# Mutating a Minibinder Against Adenylate Kinase

The target is a putative adenylate kinase from Metakinetoplastina. Its site includes a glycine-rich loop, nearby helices, and a stretch of strands and loops that mixes arginines with hydrophobic side chains.

Target sequence: MKVIFLGPPGCGKGTQSPFVAKRYDICHLSTGDMLREAVEKKTEYGLKAKSVMDVGGLVSDDIVFGIVKESIKQPRCKNGYLLDGYPRTLRQAEMMEEAGEKVNKVIHFDAPDDVIISRVSGRWLHRASGRIYHEVFCPPKVRGLDDVTSEPLIQRPDDRKEVVEKRLVGYHRQTKPLIDYYRARGVLATLDATQSVNVVRESLRRVLDPVARLIGAKIHGN

Starting binder, 66 residues in three helices: MSERERREALLEEIQRVAEESDDPARLARLVFAFVEEFGESDQVDAAYDHLLAFRERMAEERRRRQ

Here is the predicted structure of the unmutated complex.
């Protein structure tokens, strides 16, 4: 079974990917992991990507697709794959189709920008103790201060609101056309990513179980 | 174990503890360890989502007792 996840940062793709990978006995392939592994194993396209990145360049669509083709041939992907973060552009999706790589389903994780921003930029921590807070879901007694020590809380640089907003702009510009592309091909399923982890998991099962049964793919667990 | 395998194993443990434990301190330590070692990973959001799911479960259990 061949699945693509589409969605903005912080929407829950990474939360749900282990469930899908285990249930259908498919490999989870994220763009970052594929690139890192290809470089480490010194594959043909891993070496090409490394030489471009070593001089501060952007890896071409041809090189990225080469890494994807190498990755999907791994033994752990023998029953299919879950692609996460690829394709990111309409051109990359077209390259897959031109090469005859057809997916069974594309899952679109739909959530408003303000929900994503609140989830990610509301996260704070006290480094010395490992205590974790969220402005909405697990707030400190006093804003910005650890409950035990009264020391200032810190935020990961990537969790800053302006950083999240910039990532969302990029997402909407590059990934939005993919939704229309896959909808026109009859493989798109849109899920409400604002729901709880368990509700989203059940929605995925309802979409993907029929697909797995239709193609004779494995289904593990209940 | 590769870095990916260690990351996936820790995330699975976070999920299990979030679903099965009543110990918020244990979950917080696991999530913090994930953020410390794998803070650059795009799966950091998943670790936080399990913390949110734990809070929702604890709140639901509290409502049932009232």

Every structure here is predicted, and every verdict on binding comes from scoring those models rather than from measurement.

## Trial 1: V44A

Q: Binder V44, in helix 3, rests against target R156. What happens if it shrinks to alanine?

A: The variant scores below the starting design and has no reliable pose. Valine's extra carbons probably provide useful packing against the arginine.

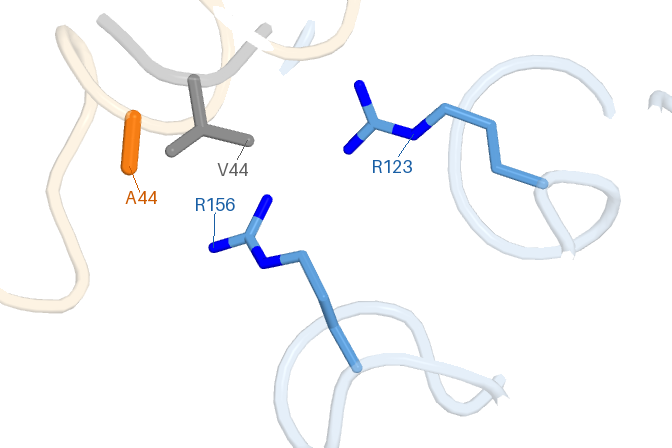
V44A beside target R123 and R156, with the old side chain gray, the new one orange and target residues blue. Here and below, any dashes link polar atoms that lie close in one sampled model; the text counts only contacts that most of the models share.

## Trial 2: Y48Q

Q: Binder Y48, a turn further along, lies against target R123 and I132. How does glutamine compare?

A: It ranks far lower than the start, and its placement is uncertain. Glutamine likely cannot replace the broad ring surface that suits both arginine and isoleucine.

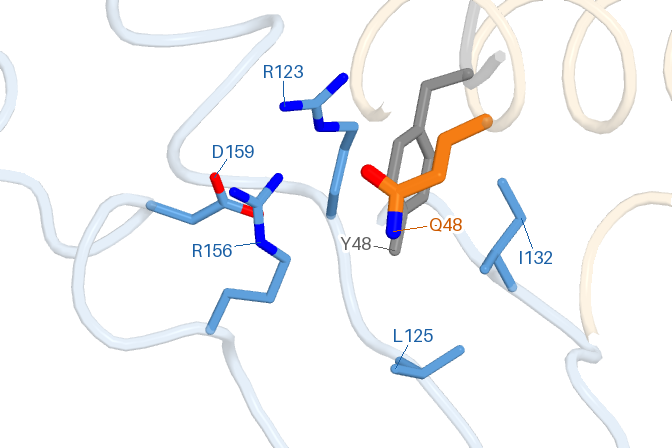
Y48Q among target R123, L125, I132, R156 and D159.

## Trial 3: A28N

Q: Binder A28, in helix 2, only grazes target G130 and I132. What does asparagine do here?

A: It scores far above the start and becomes the best design so far. N28 hydrogen-bonds to the backbone of both target residues and packs against I132. Its amide appears to turn a loose contact into an anchor.

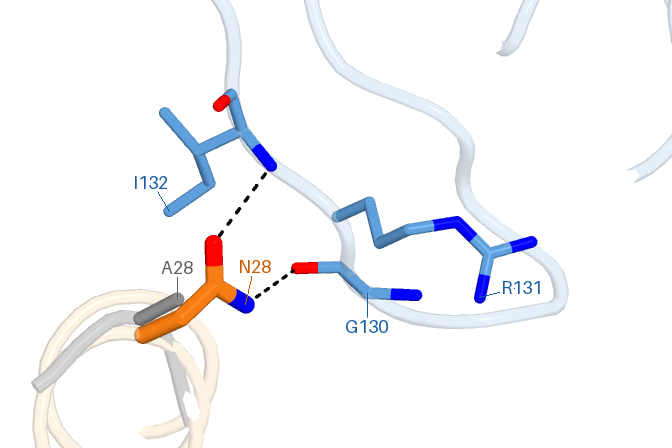
A28N next to target G130, R131 and I132.

## Trial 4: L11D and N28V

Q: Binder L11, in helix 1, brushes target G14 and P18, while N28 bonds to the target backbone. What if they become aspartate and valine?

A: The pair is far inferior by the score to the A28N design, with no dependable pose. Valine's side chain cannot hydrogen-bond, though the new charge at position 11 may also cost something.

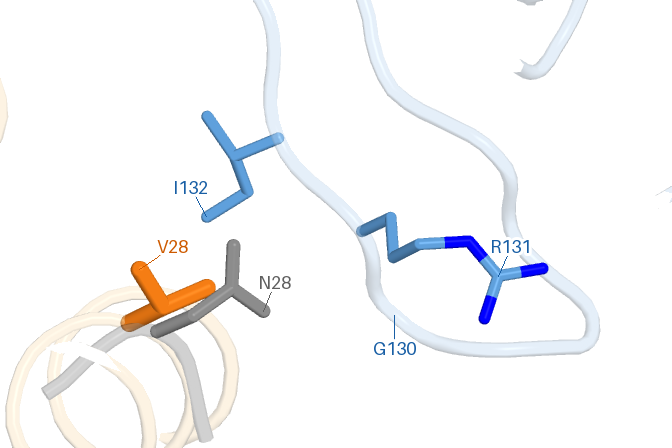
N28V laid onto the earlier pose, near target G130, R131 and I132.

## Trial 5: A46S

Q: Binder A46, in helix 3, sits against target G14 and T15. What comes of adding a hydroxyl?

A: Serine scores about level with the best design so far and is not kept. It hydrogen-bonds to both target residues, but binder V35 loses contact with target R156, perhaps offsetting the gain.

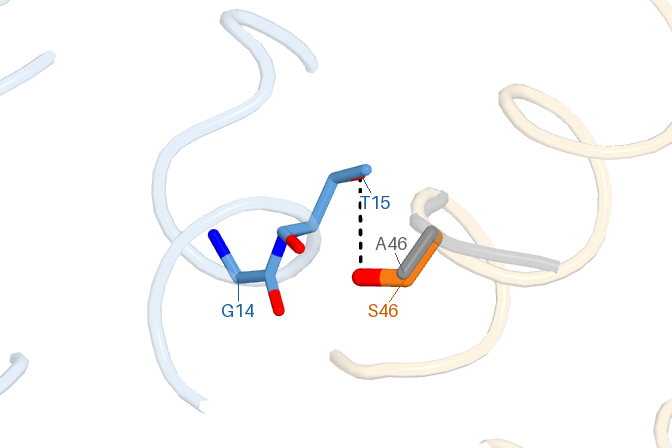
A46S beside target G14 and T15.

## Trial 6: N28H and F32E

Q: Binder N28 bonds to target G130 and I132, and its helix neighbor F32 covers target R127 and G130. How do histidine and glutamate fare in their places?

A: Together they rank far lower than the best design so far. H28 touches target R131 but lacks the backbone bonds, and E32 hardly reaches target A128. The binder also loses a salt bridge to target R127 and contacts with R156. Either mutation could be responsible.

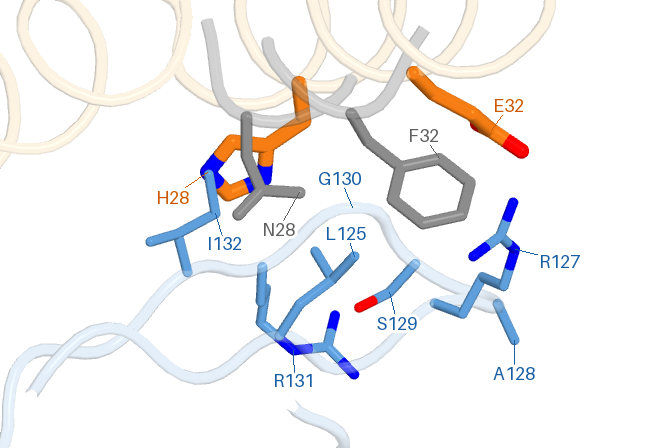
N28H and F32E near target L125 and R127 through I132.

## Trial 7: Q15D and R55L

Q: Binder Q15, in helix 1, skims target R201. Binder R55, in helix 3, bonds to the backbone of target I132 and touches C138. What follows from aspartate at 15 and leucine at 55?

A: The rank hardly moves, and neither is kept. In a shifted pose, D15 forms a salt bridge with R201, while L55 retains only the C138 contact. Binder E19 loses its own bridge to R201, so one charge pair may simply replace another.

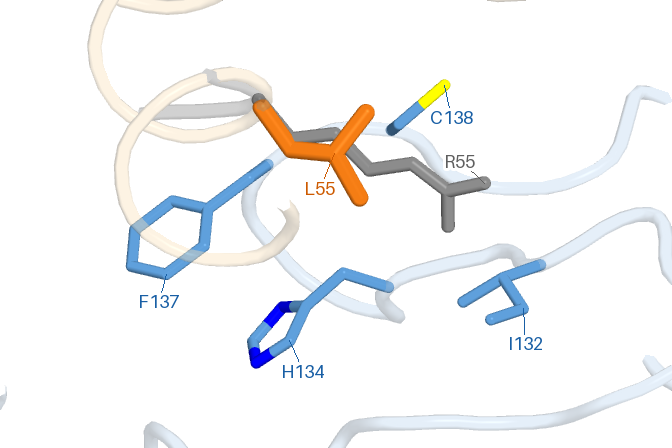
R55L near target I132, H134, F137 and C138, with the old binder laid onto the new pose.

## Trial 8: D45E

Q: Binder D45, in helix 3, bonds to the backbone of target G10 and forms a salt bridge with R123. What does one more methylene do?

A: Glutamate scores far below the best design so far and yields no trustworthy pose. Since the charge is unchanged, reach and geometry probably matter here.

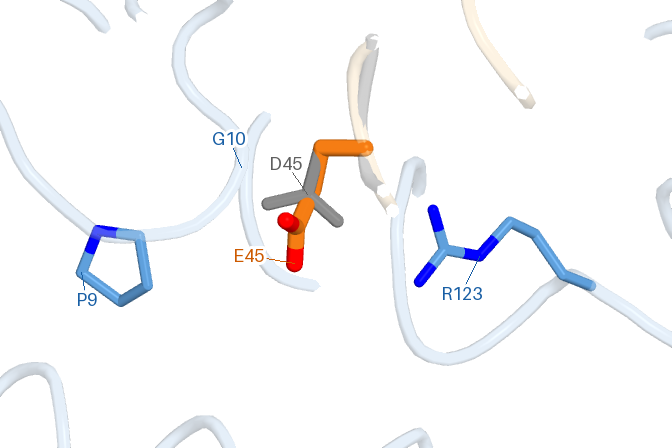
D45E beside target P9, G10 and R123.

## Trial 9: V31I

Q: Binder V31, in helix 2, meets target I132. How does the slightly larger isoleucine perform?

A: By the score it is far inferior to valine, and the complex cannot be modelled confidently. There may be no room for another carbon.

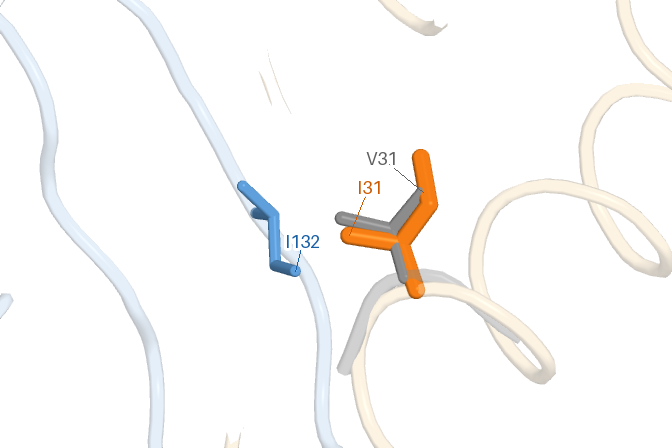
V31I next to target I132.

## Trial 10: F32I

Q: Binder F32 lies over target R127 and G130. Suppose it alone changes, to isoleucine?

A: The design ranks far lower, with no clear placement. Hydrophobicity alone seems insufficient, and the flat ring may fit where a branched chain does not.

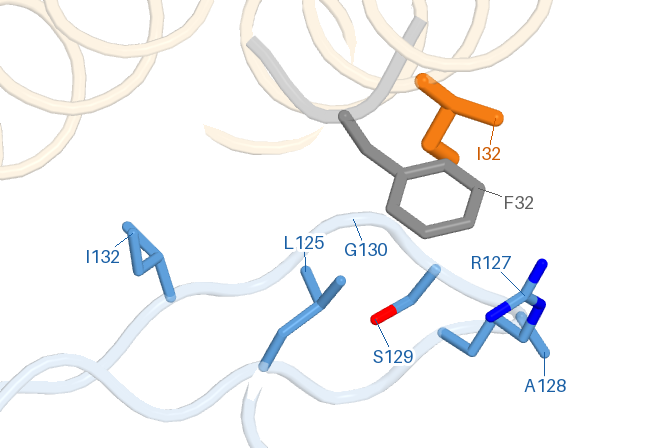
F32I near target L125, R127, G130 and I132.

## Trial 11: Q15Y and N28Q

Q: Binder Q15 scarcely meets target R201, and N28 holds the backbone of target G130 and I132. What about tyrosine at 15 and glutamine at 28?

A: This pair scores far below the best design so far, leaving the pose unresolved. The longer amide may overshoot its partners, but the tyrosine's effect cannot be separated out.

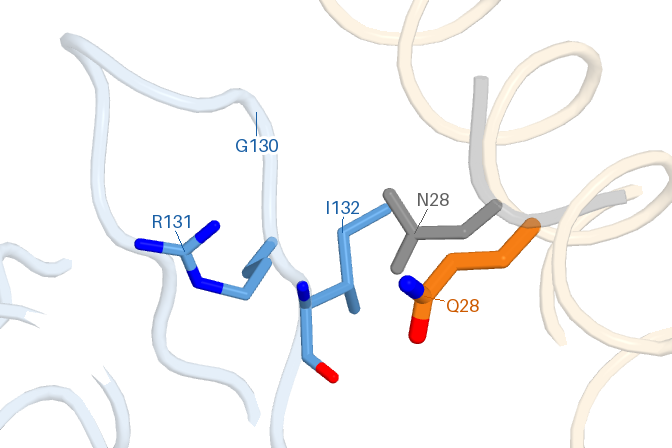
N28Q laid onto the earlier pose, beside target G130, R131 and I132.

## Trial 12: L52Q

Q: Binder L52, in helix 3, leans on target F137. How does polar glutamine do there?

A: It ranks higher and joins A28N in the best design so far. Q52 still leans on F137, so the contacts do not explain the gain.

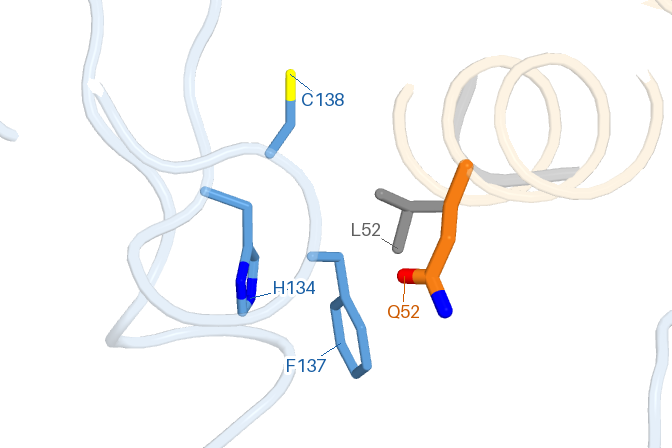
L52Q near target H134, F137 and C138.

## Trial 13: A46S

Q: Binder A46 still sits against target G14 and T15. What does serine do with Q52 present?

A: This time it scores below the best design so far. Its hydrogen bonds return, and binder D42 gains a salt bridge with target R167. These contacts do not account for the drop, though burying a hydroxyl may cost as much as its bonds repay, or more.

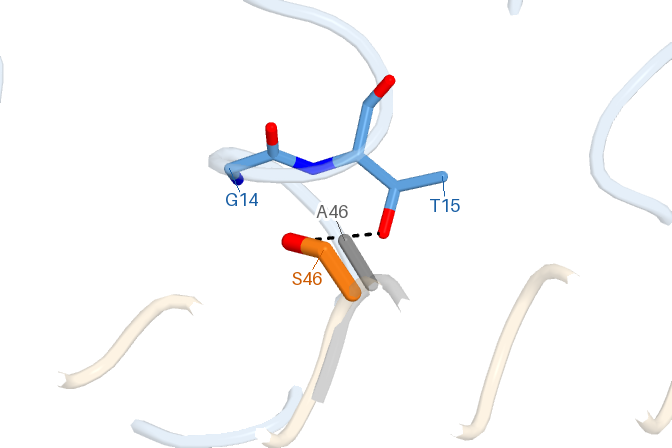
A46S with target G14 and T15.

## Trial 14: L51Y

Q: Binder L51, in helix 3, presses against target I132. What if it becomes tyrosine?

A: Tyrosine ranks far lower than leucine, and no convincing pose emerges. The bulky ring may crowd the packing around I132.

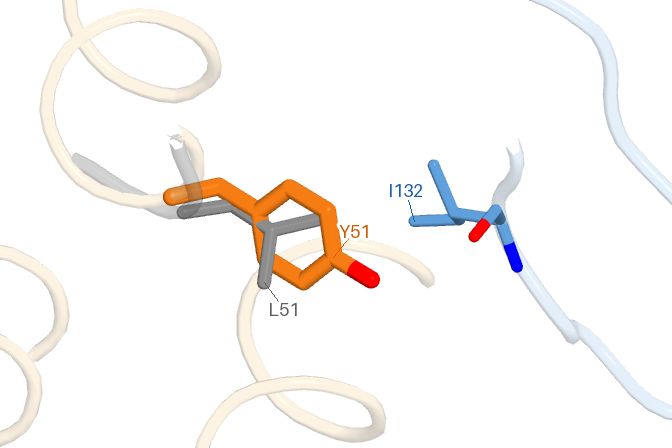
L51Y laid onto the earlier pose, next to target I132.

## Trial 15: R55M

Q: Binder R55 bonds to the backbone of target I132 and touches C138. How does uncharged methionine compare?

A: The two score about the same, so arginine stays. The pose shifts, and M55 contacts target R123, H134 and C138. That packing may balance the loss of the I132 bond and of binder N28's bond to target G130.

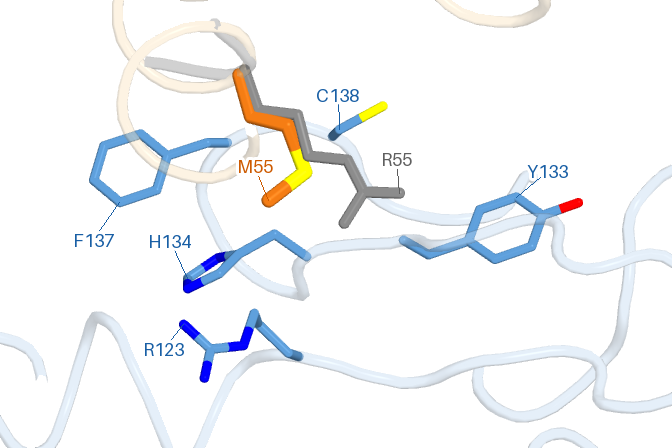
R55M near target R123, H134 and C138, with the old binder laid onto the new pose.

## Trial 16: H50F and R55W

Q: Binder H50, in helix 3, just reaches target T15, and R55 contacts target I132 and C138. What happens with phenylalanine at 50 and tryptophan at 55?

A: The pair is superior by the score to the best design so far, and both are carried forward. In a shifted pose, F50 lies against target T15 and P18, while W55 spreads across target R123, I132, Y133, H134, F137 and C138. Broader aromatic packing is a plausible cause, but neither mutation is tested alone.

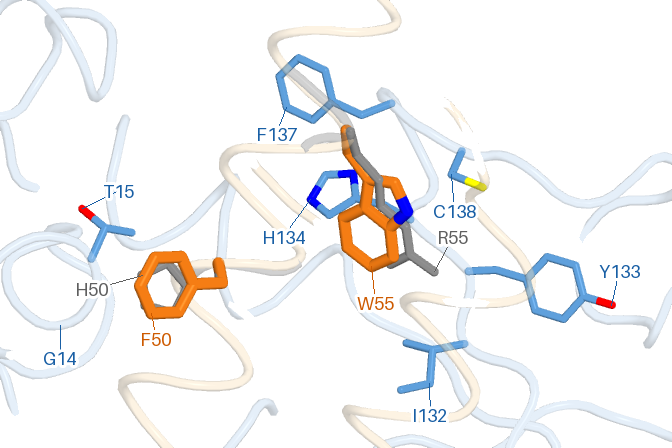
H50F and R55W near target T15, I132, Y133, H134, F137 and C138, with the old binder laid onto the new pose.

## Trial 17: E40Y

Q: Binder E40, in the loop before helix 3, lightly touches target D33 and R36. What does tyrosine change?

A: The variant roughly ties the best design so far and is set aside. Y40 packs against R36 and hydrogen-bonds to it through the binder backbone, but these contacts apparently add little.

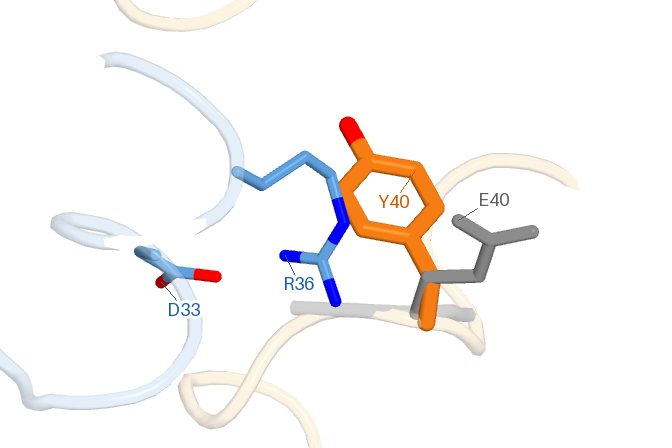
E40Y beside target D33 and R36.

## The resulting design

The overall best carries A28N, H50F, L52Q and R55W. It ranks far higher than the start, and its interface is predicted with confidence.

Final sequence: MSERERREALLEEIQRVAEESDDPARLNRLVFAFVEEFGESDQVDAAYDFLQAFWERMAEERRRRQ

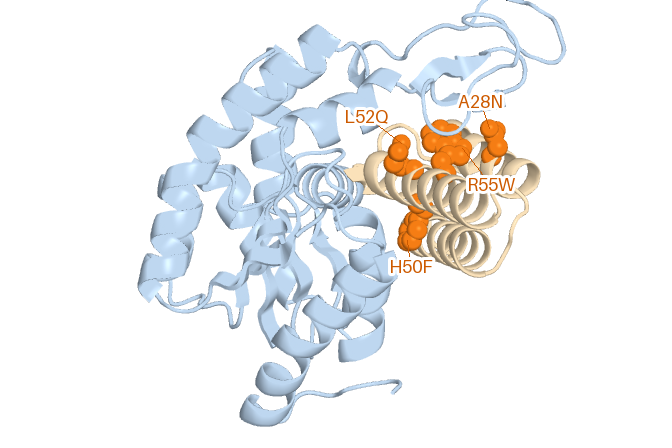
The final complex, with the target pale blue, the binder pale orange and the side chains that differ from the start as orange spheres.

## What this target wants from a binder

On binder helix 2, the predictions favor asparagine at 28, bonding to the backbone of target G130 and I132, along with valine at 31 and phenylalanine at 32. On helix 3, they favor tyrosine at 48 against target R123, leucine at 51 against I132, and glutamine at 52 beside F137. Binder F50 and W55 are favored as a pair, the first covering target T15 and P18 and the second the patch around H134.

The predictions disfavor removing the rings at binder positions 32 and 48, enlarging 31 or 51, trimming V44, or lengthening D45, although V31, V44 and D45 are no longer among the contacts in the final pose. Every replacement of N28 ranks far lower, though each comes with a second mutation. Extra polar contacts from binder positions 15, 40 and 46 bring no predicted gain, so a new bond is best judged by what happens to the whole interface.